# Tuning a nanobody against Labrys nitrate reductase

Target, nitrate reductase from Labrys (possibly a single domain): MFGLFRKSSQAERDKAAAIKQMAREILGLGEETTISVSEIQCGDAACPGTETVILVMQPGVKTKAYKVLAPLVEVERAAVEQALAG

Starting nanobody, numbered sequentially along the chain: DVQLVESGGGLVQPGGSLRLSCAASGFTFSRSAMGWFRQAPGKEREFIGAITAGGGTLYYAVSEKGRFTISRDNSKNTLYLQMNSLRPEDTAVYYCAADEDADEDEFKGEFDYWGQGTLVTVSS

Predicted complex (target, then binder):
Amino acid sequence: MFGLFRKSSQAERDKAAAIKQMAREILGLGEETTISVSEIQCGDAACPGTETVILVMQPGVKTKAYKVLAPLVEVERAAVEQALAG
Amino acid sequence: DVQLVESGGGLVQPGGSLRLSCAASGFTFSRSAMGWFRQAPGKEREFIGAITAGGGTLYYAVSEKGRFTISRDNSKNTLYLQMNSLRPEDTAVYYCAADEDADEDEFKGEFDYWGQGTLVTVSS
Repeated sequence: MFGLFRKSSQAERDKAAAIKQMAREILGLGEETTISVSEIQCGDAACPGTETVILVMQPGVKTKAYKVLAPLVEVERAAVEQALAG
Repeated sequence: DVQLVESGGGLVQPGGSLRLSCAASGFTFSRSAMGWFRQAPGKEREFIGAITAGGGTLYYAVSEKGRFTISRDNSKNTLYLQMNSLRPEDTAVYYCAADEDADEDEFKGEFDYWGQGTLVTVSS
């Protein structure tokens, strides 16, 4: 289990870091802005799918969420650009 | 004044369980989606999960699914996080947050209000 968990976790961490960098670059964000990239799944068996959420958190500002309708490891730059454009 | 006050943090051994509470006031809790976040020392704040305003839909970060359970009691304006099978890696300050003016079954992820946090330490 240890080796398997580390391998899966590494790929997810690498992709999340890449998405954070893309979002920071595209939106022109400074270092004070926290970006959280999460693959989310509905806990209710009746809910659809898995998606990736990019949360942009600035001190004193309402958090802004951008959604990519894809699992984390499938997210590519084009999808990030589309999500950030609205 | 809006307030979110987390409680229930403390020291727990690996494998243990802990239930966190988040008491809300100063806004319409029943019309707000609620979320849990955590921030480990030296790391960025990360999303744990959320529950819709109506309580009918739960969202979890995939990495945390199965160990943590989110619930709410709108009659008490209180959000809960049940944490089981705790590991040292779960050591962090835990924050609740409110996404005000959300539709009953909507997760917008646009959190307006944040609590001050409660510290959870998982250590042998």

All structures and binding effects here were computed rather than measured, so they may be mistaken.

## Step 1: Gly109 and Phe111

With isoleucine in place of Gly109 and glutamine in place of Phe111, both in the binder's CDR3 loop, binding was predicted to be worse. Gly109 had grazed target Leu55, Thr63, Lys64 and Ala65, while Phe111 rested against Thr63. The variant could not be placed reliably, and neither mutation could be blamed alone. The starting sequence remained the working design.

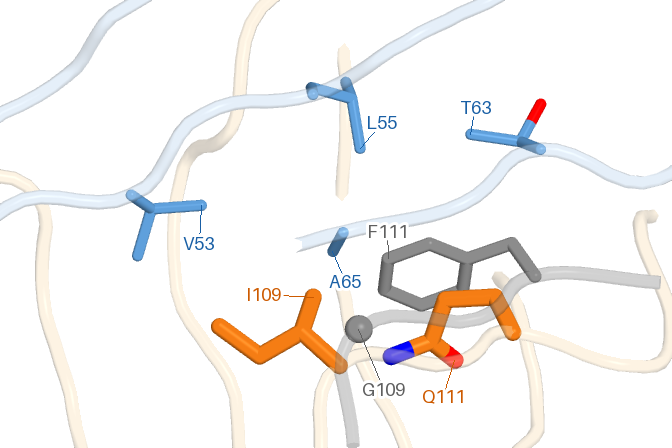
Isoleucine in place of Gly109 and glutamine in place of Phe111 (old side chains gray, new orange), with target Val53, Leu55, Thr63 and Ala65 in blue. Dashes in these pictures mark polar contacts in a single prediction; the discussion ignores those that don't recur across predictions.

## Step 2: Glu110

For the variant with aspartate in place of Glu110 in CDR3, expected binding was about on par with the working design's. The shorter acid gave up salt bridges to target Lys62 and Lys64 but hydrogen-bonded to the backbone of Ala65, perhaps in compensation. Binder Tyr60 also lost its backbone bond to target Gln41. The mutation was not kept.

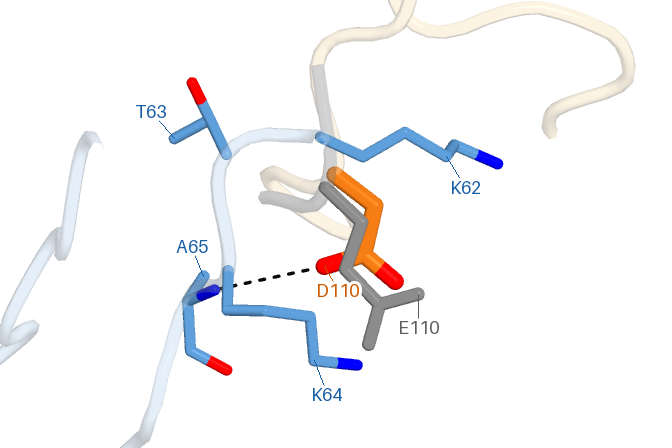
Aspartate in place of Glu110, with target Lys62, Thr63, Lys64 and Ala65.

## Step 3: Tyr59 and Phe107

For threonine in place of Tyr59 in CDR2 and tyrosine in place of Phe107 in CDR3, predicted binding was lower. Tyr59 had covered target Ile40 and Cys42, and the backbone of Phe107 had bonded to target Lys67. Threonine offers less packing surface than a ring, but without a dependable pose the cause stayed open. Both mutations were dropped.

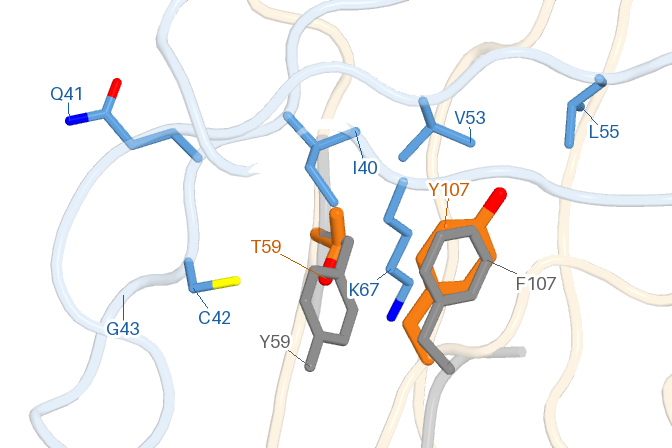
Threonine in place of Tyr59 and tyrosine in place of Phe107, with target residues including Ile40, Cys42, Val53 and Lys67.

## Step 4: Leu58

With threonine in place of Leu58 in CDR2, modelled binding was better. The position kept its backbone hydrogen bond to target Gly43 and added one to Asp44. Since both used the binder's main chain, threonine may have helped by adjusting the local backbone shape. This variant became the working design.

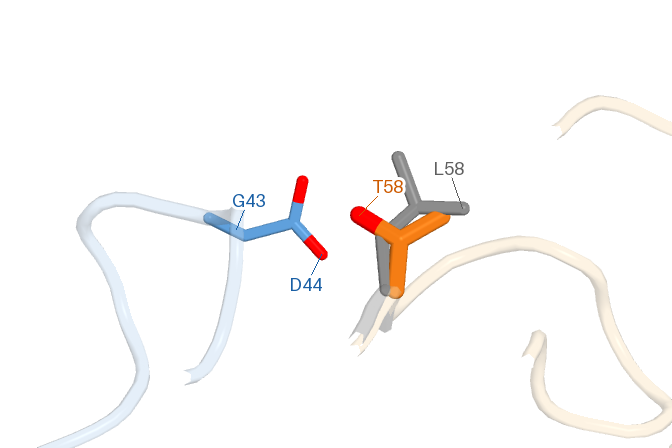
Threonine in place of Leu58, with target Gly43 and Asp44.

## Step 5: Asp99 and Phe111

The variant with threonine in place of Asp99 and leucine in place of Phe111, both in CDR3, was expected to bind more weakly than the working design. Position 99 lost a faint contact with target Lys62, while leucine preserved the packing and backbone bond at target Thr63. Despite gains elsewhere in the loop, binder Phe107 let go of target Ile40 and Lys67, and binder Phe47 of target Leu55. That rearrangement may have been the cost, and the pair was discarded.

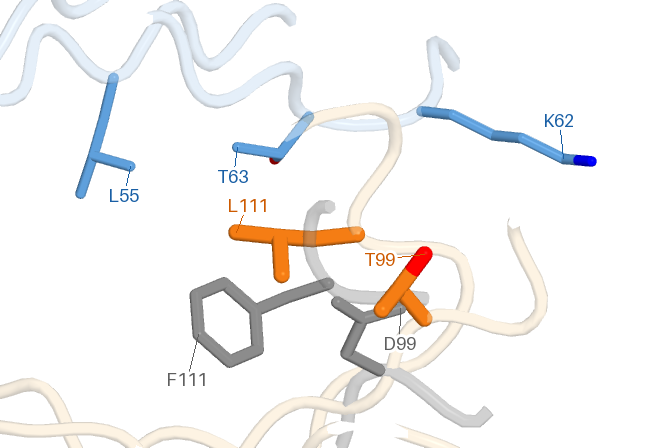
Leucine in place of Phe111 and threonine in place of Asp99, with target Leu55, Lys62 and Thr63.

## Step 6: Thr58 and Gly109

For methionine in place of Thr58 and aspartate in place of Gly109, computed binding was far lower, and no trustworthy pose emerged. Thr58 had bonded to target Gly43 and Asp44. Gly109 had lain beside target Leu55 and Ala65, nonpolar neighbours that would probably suit a charge poorly. Either mutation could have been responsible, and neither was kept.

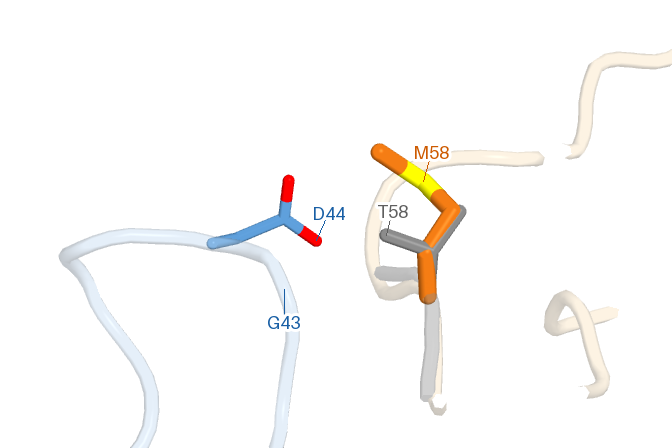
Methionine in place of Thr58, overlaid on the earlier design's pose, with target Gly43 and Asp44.

## Step 7: Glu110 and Phe111

With phenylalanine in place of Glu110 and methionine in place of Phe111, binding was predicted to be much worse. Glu110 had leaned on target Lys62 and paired with Lys64, and Phe111 had held target Thr63. Removing an acid beside lysines plausibly hurt, though the new complex was too uncertain to show it. The working design stood.

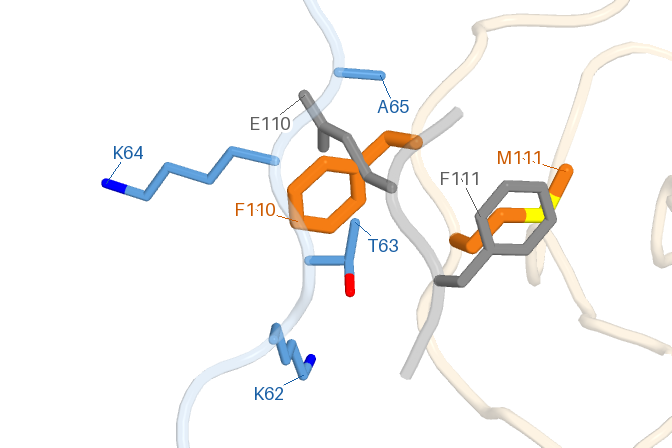
Phenylalanine in place of Glu110 and methionine in place of Phe111, with target Lys62 through Ala65.

## Step 8: Phe107

For the variant with histidine in place of Phe107, expected binding was far weaker than the working design's. The phenyl ring had pressed against target Ile40 while the backbone bonded to Lys67. Histidine, smaller and more polar, probably matched that hydrophobic surface poorly. It gave no reliable pose and was set aside.

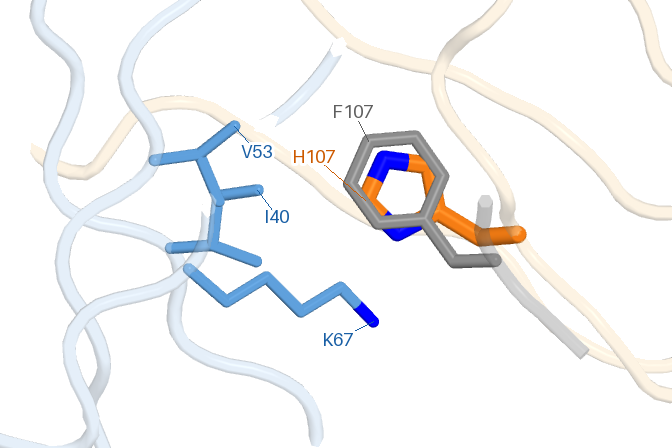
Histidine in place of Phe107, with target Ile40, Val53 and Lys67.

## Step 9: Phe107

For tyrosine in place of Phe107, this time alone, predicted binding was lower. Tyrosine adds only a hydroxyl, so the site beside target Ile40 seemed to tolerate little extra polarity or length. The variant's own contacts could not be established, and phenylalanine stayed.

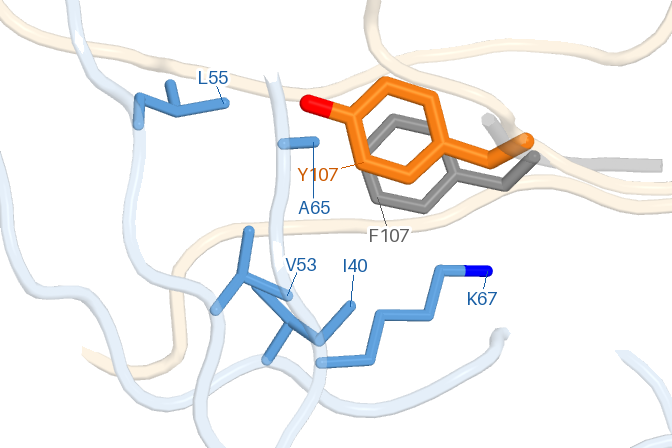
Tyrosine in place of Phe107, with target Ile40, Val53, Leu55, Ala65 and Lys67.

## Step 10: Ala33 and Gly55

With glycine in place of Ala33 in CDR1 and arginine in place of Gly55 in CDR2, modelled binding was better. Neither position touched the target consistently, before or after, although the binder's framework Phe47 gained a backbone hydrogen bond to target Ser36. The effect was presumably indirect and could not be assigned to either mutation. Both entered the working design.

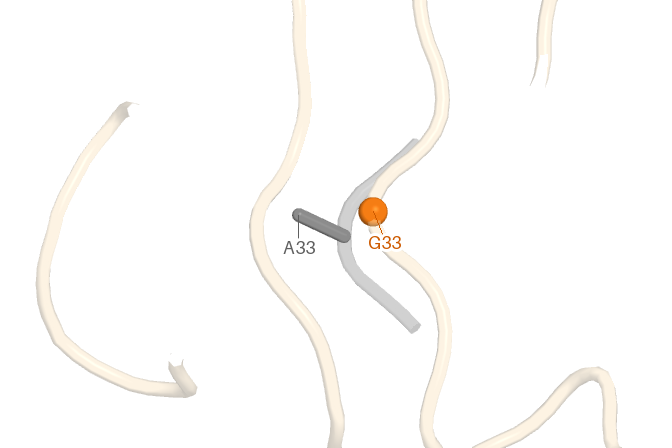
Glycine in place of Ala33, with no target residue near enough to draw.

## Step 11: Lys108

The variant with phenylalanine in place of Lys108 in CDR3 was expected to bind far more weakly than the working design. Both side chains only skimmed target Ala65, so local contacts did not explain the drop. Amid gains and losses elsewhere, the bond from binder Phe47 to target Ser36 disappeared, as did the packing of binder Phe37 against target Met57. Lysine was retained.

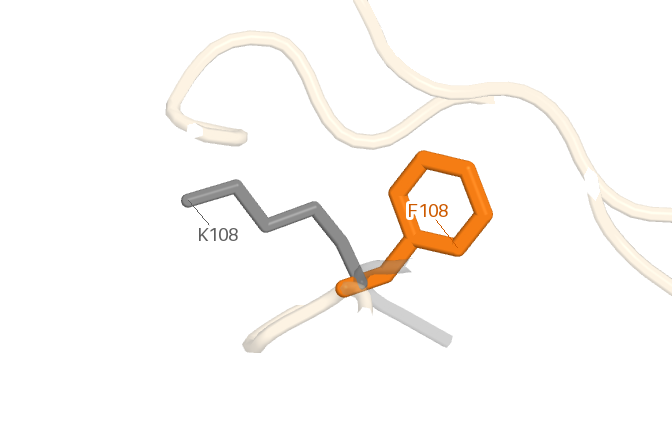
Phenylalanine in place of Lys108, with no target residue within drawing range.

## Step 12: Phe107 and Gly109

For tyrosine in place of Phe107 together with isoleucine in place of Gly109, computed binding was much lower. The ring left target Ile40 and Val53 for Glu51 and Lys67, hydrogen-bonding to Glu51. Isoleucine packed against target Val53, Leu55 and Ala65, where glycine had made little contact. However, binder Phe111 and Trp114 lost their packing against target Thr63 and Met57, respectively. The new contacts apparently displaced more valuable ones, and the pair was rejected.

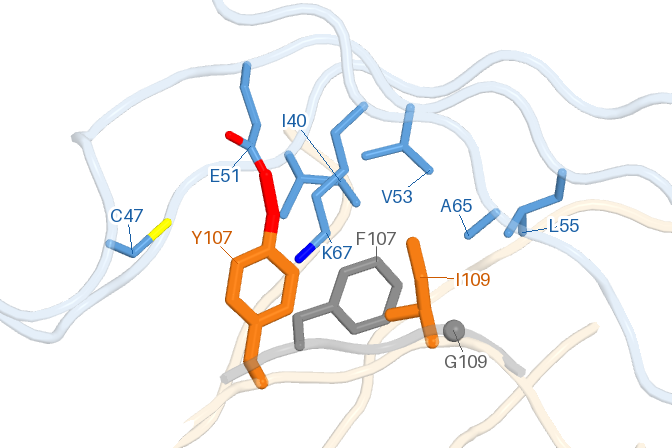
Tyrosine in place of Phe107 and isoleucine in place of Gly109, with target residues including Ile40, Glu51, Val53, Leu55 and Lys67.

## Step 13: Thr58 and Phe111

With valine in place of Thr58 and aspartate in place of Phe111, binding was predicted to be far worse. Thr58 had paired with the backbone of target Gly43, and Phe111 had both bonded to and covered target Thr63. Trading a ring for a small acid was the more drastic change, but the pose was uncertain and the two effects were inseparable. Neither mutation went forward.

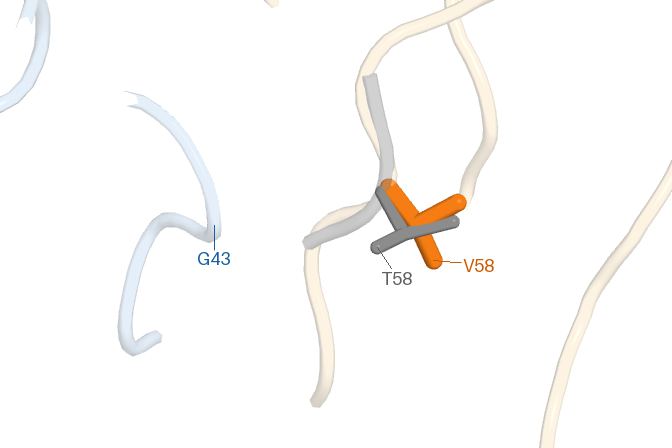
Valine in place of Thr58, with target Gly43.

## Step 14: Thr57 and Phe111

For the variant with arginine in place of Thr57 in CDR2 and tyrosine in place of Phe111, expected binding was stronger than the working design's. The long arginine side chain lay against target Cys42 and Cys47, which threonine had scarcely reached. Tyrosine preserved the packing and backbone bond at target Thr63, and neighbouring binder Glu110 gained hydrogen bonds to target Lys62 and Ala65. Either mutation may have contributed, and both joined the working design.

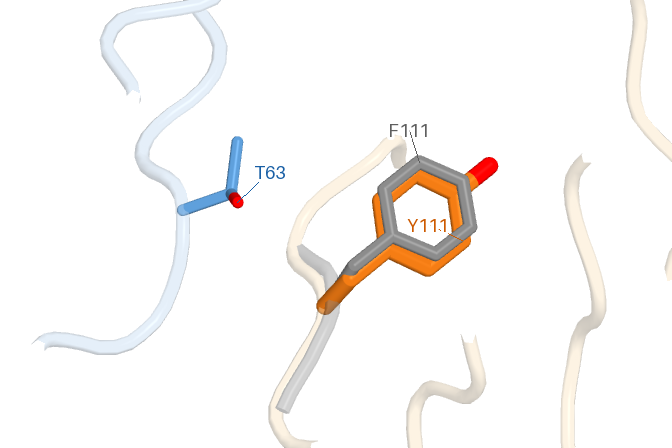
Tyrosine in place of Phe111, with target Thr63.

## Step 15: Asp99

For tyrosine in place of Asp99, predicted binding was far lower. By now Asp99 formed a salt bridge with target Lys62, whereas tyrosine found no lasting partner. Binder Glu110 also lost its backbone bond to that lysine, suggesting that the aspartate helped organize this part of CDR3. Aspartate stayed.

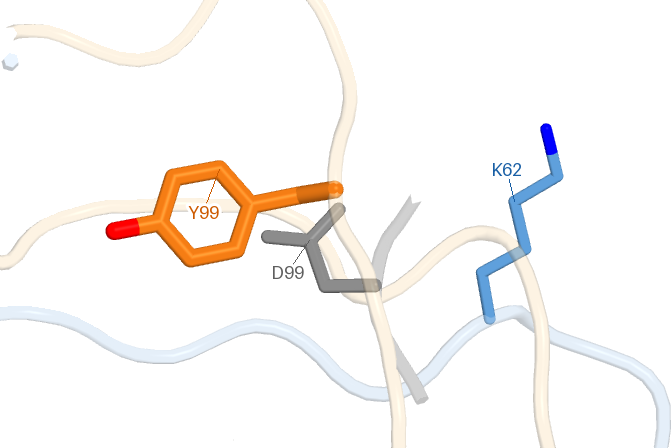
Tyrosine in place of Asp99, with target Lys62.

## Step 16: Tyr59

With phenylalanine in place of Tyr59, modelled binding was essentially unaffected. The ring still met target Cys42 but no longer Ile40, while binder Arg57 gained a salt bridge to target Asp44. The hydroxyl seemed dispensable, or its loss was offset. The working design kept tyrosine.

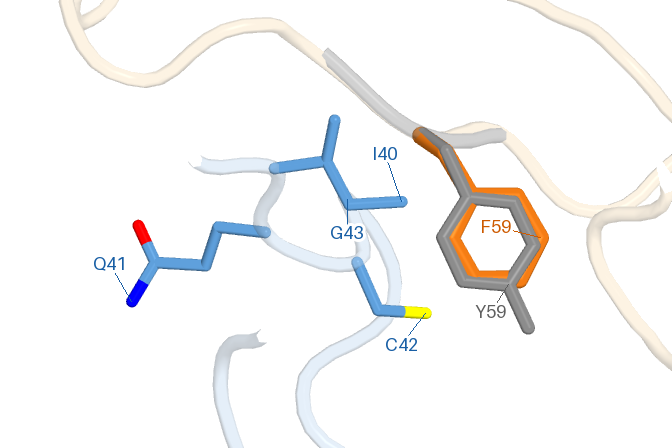
Phenylalanine in place of Tyr59, with target Ile40 through Gly43.

## Step 17: Glu110 and Asp112

The variant with tyrosine in place of Glu110 and glutamate in place of Asp112, both in CDR3, was expected to bind more weakly than the working design. Tyrosine touched target Lys62 and Ala65 but lacked the hydrogen bonds Glu110 had made to them. Position 112 kept its packing against target Lys62 but lost its salt bridge, and binder Asp99 lost its own. Packing seemed a poor substitute for these polar links, and both mutations were dropped.

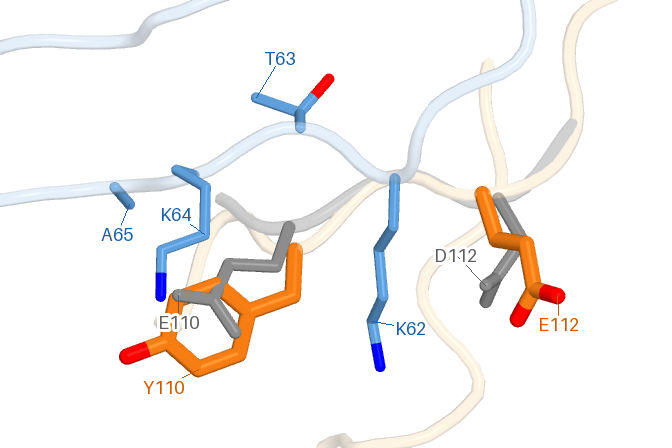
Tyrosine in place of Glu110 and glutamate in place of Asp112, with target Lys62 through Ala65.

## Step 18: Phe107

For alanine in place of Phe107, computed binding was far lower, with no credible pose. A methyl group presumably could not span target Ile40 and Val53 as the ring had. The mutation was not adopted.

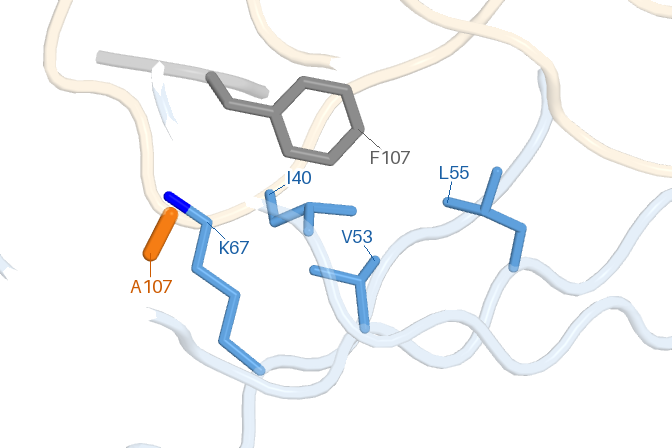
Alanine in place of Phe107, overlaid on the earlier design's pose, with target Ile40, Val53, Leu55 and Lys67.

## The resulting design

The best design came from step 14 and was predicted to bind far better than the start. It carried Gly33, Arg55, Arg57, Thr58 and Tyr111, and its interface was modelled with confidence.

Final nanobody: DVQLVESGGGLVQPGGSLRLSCAASGFTFSRSGMGWFRQAPGKEREFIGAITAGRGRTYYAVSEKGRFTISRDNSKNTLYLQMNSLRPEDTAVYYCAADEDADEDEFKGEYDYWGQGTLVTVSS

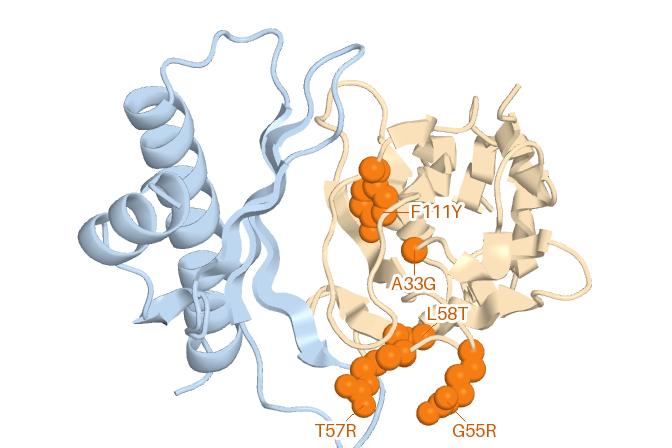
The whole final complex, target pale blue and binder pale orange, with side chains that differ from the start as orange spheres.

## What this target wanted from a binder

The predictions favored hydrophobic cover for the target's strand residues Ile40, Val53, Leu55 and Met57, supplied by binder Phe107 and framework Phe37, Phe47 and Trp114. Phenylalanine at 107 was the clearest preference, since histidine, tyrosine and alanine each lowered predicted binding alone.

Binder Thr58, Tyr60 and Val62 formed backbone hydrogen bonds with target Gly43, Gln41 and Glu39, respectively. Here the predictions favored threonine over leucine at 58 and accepted either tyrosine or phenylalanine at 59. Arginine at 57 reached the target's cysteines, though it was tested only in a pair, as were binder Gly33 and Arg55.

Around target Lys62 and Lys64, the predictions favored acids at binder positions 99, 110 and 112, with an aromatic ring at 111 against target Thr63. They argued against tyrosine at 99 and phenylalanine at 108. Less firmly, because the evidence came from paired mutations, they also argued against enlarging Gly109, placing a ring at 110 or removing the ring at 111.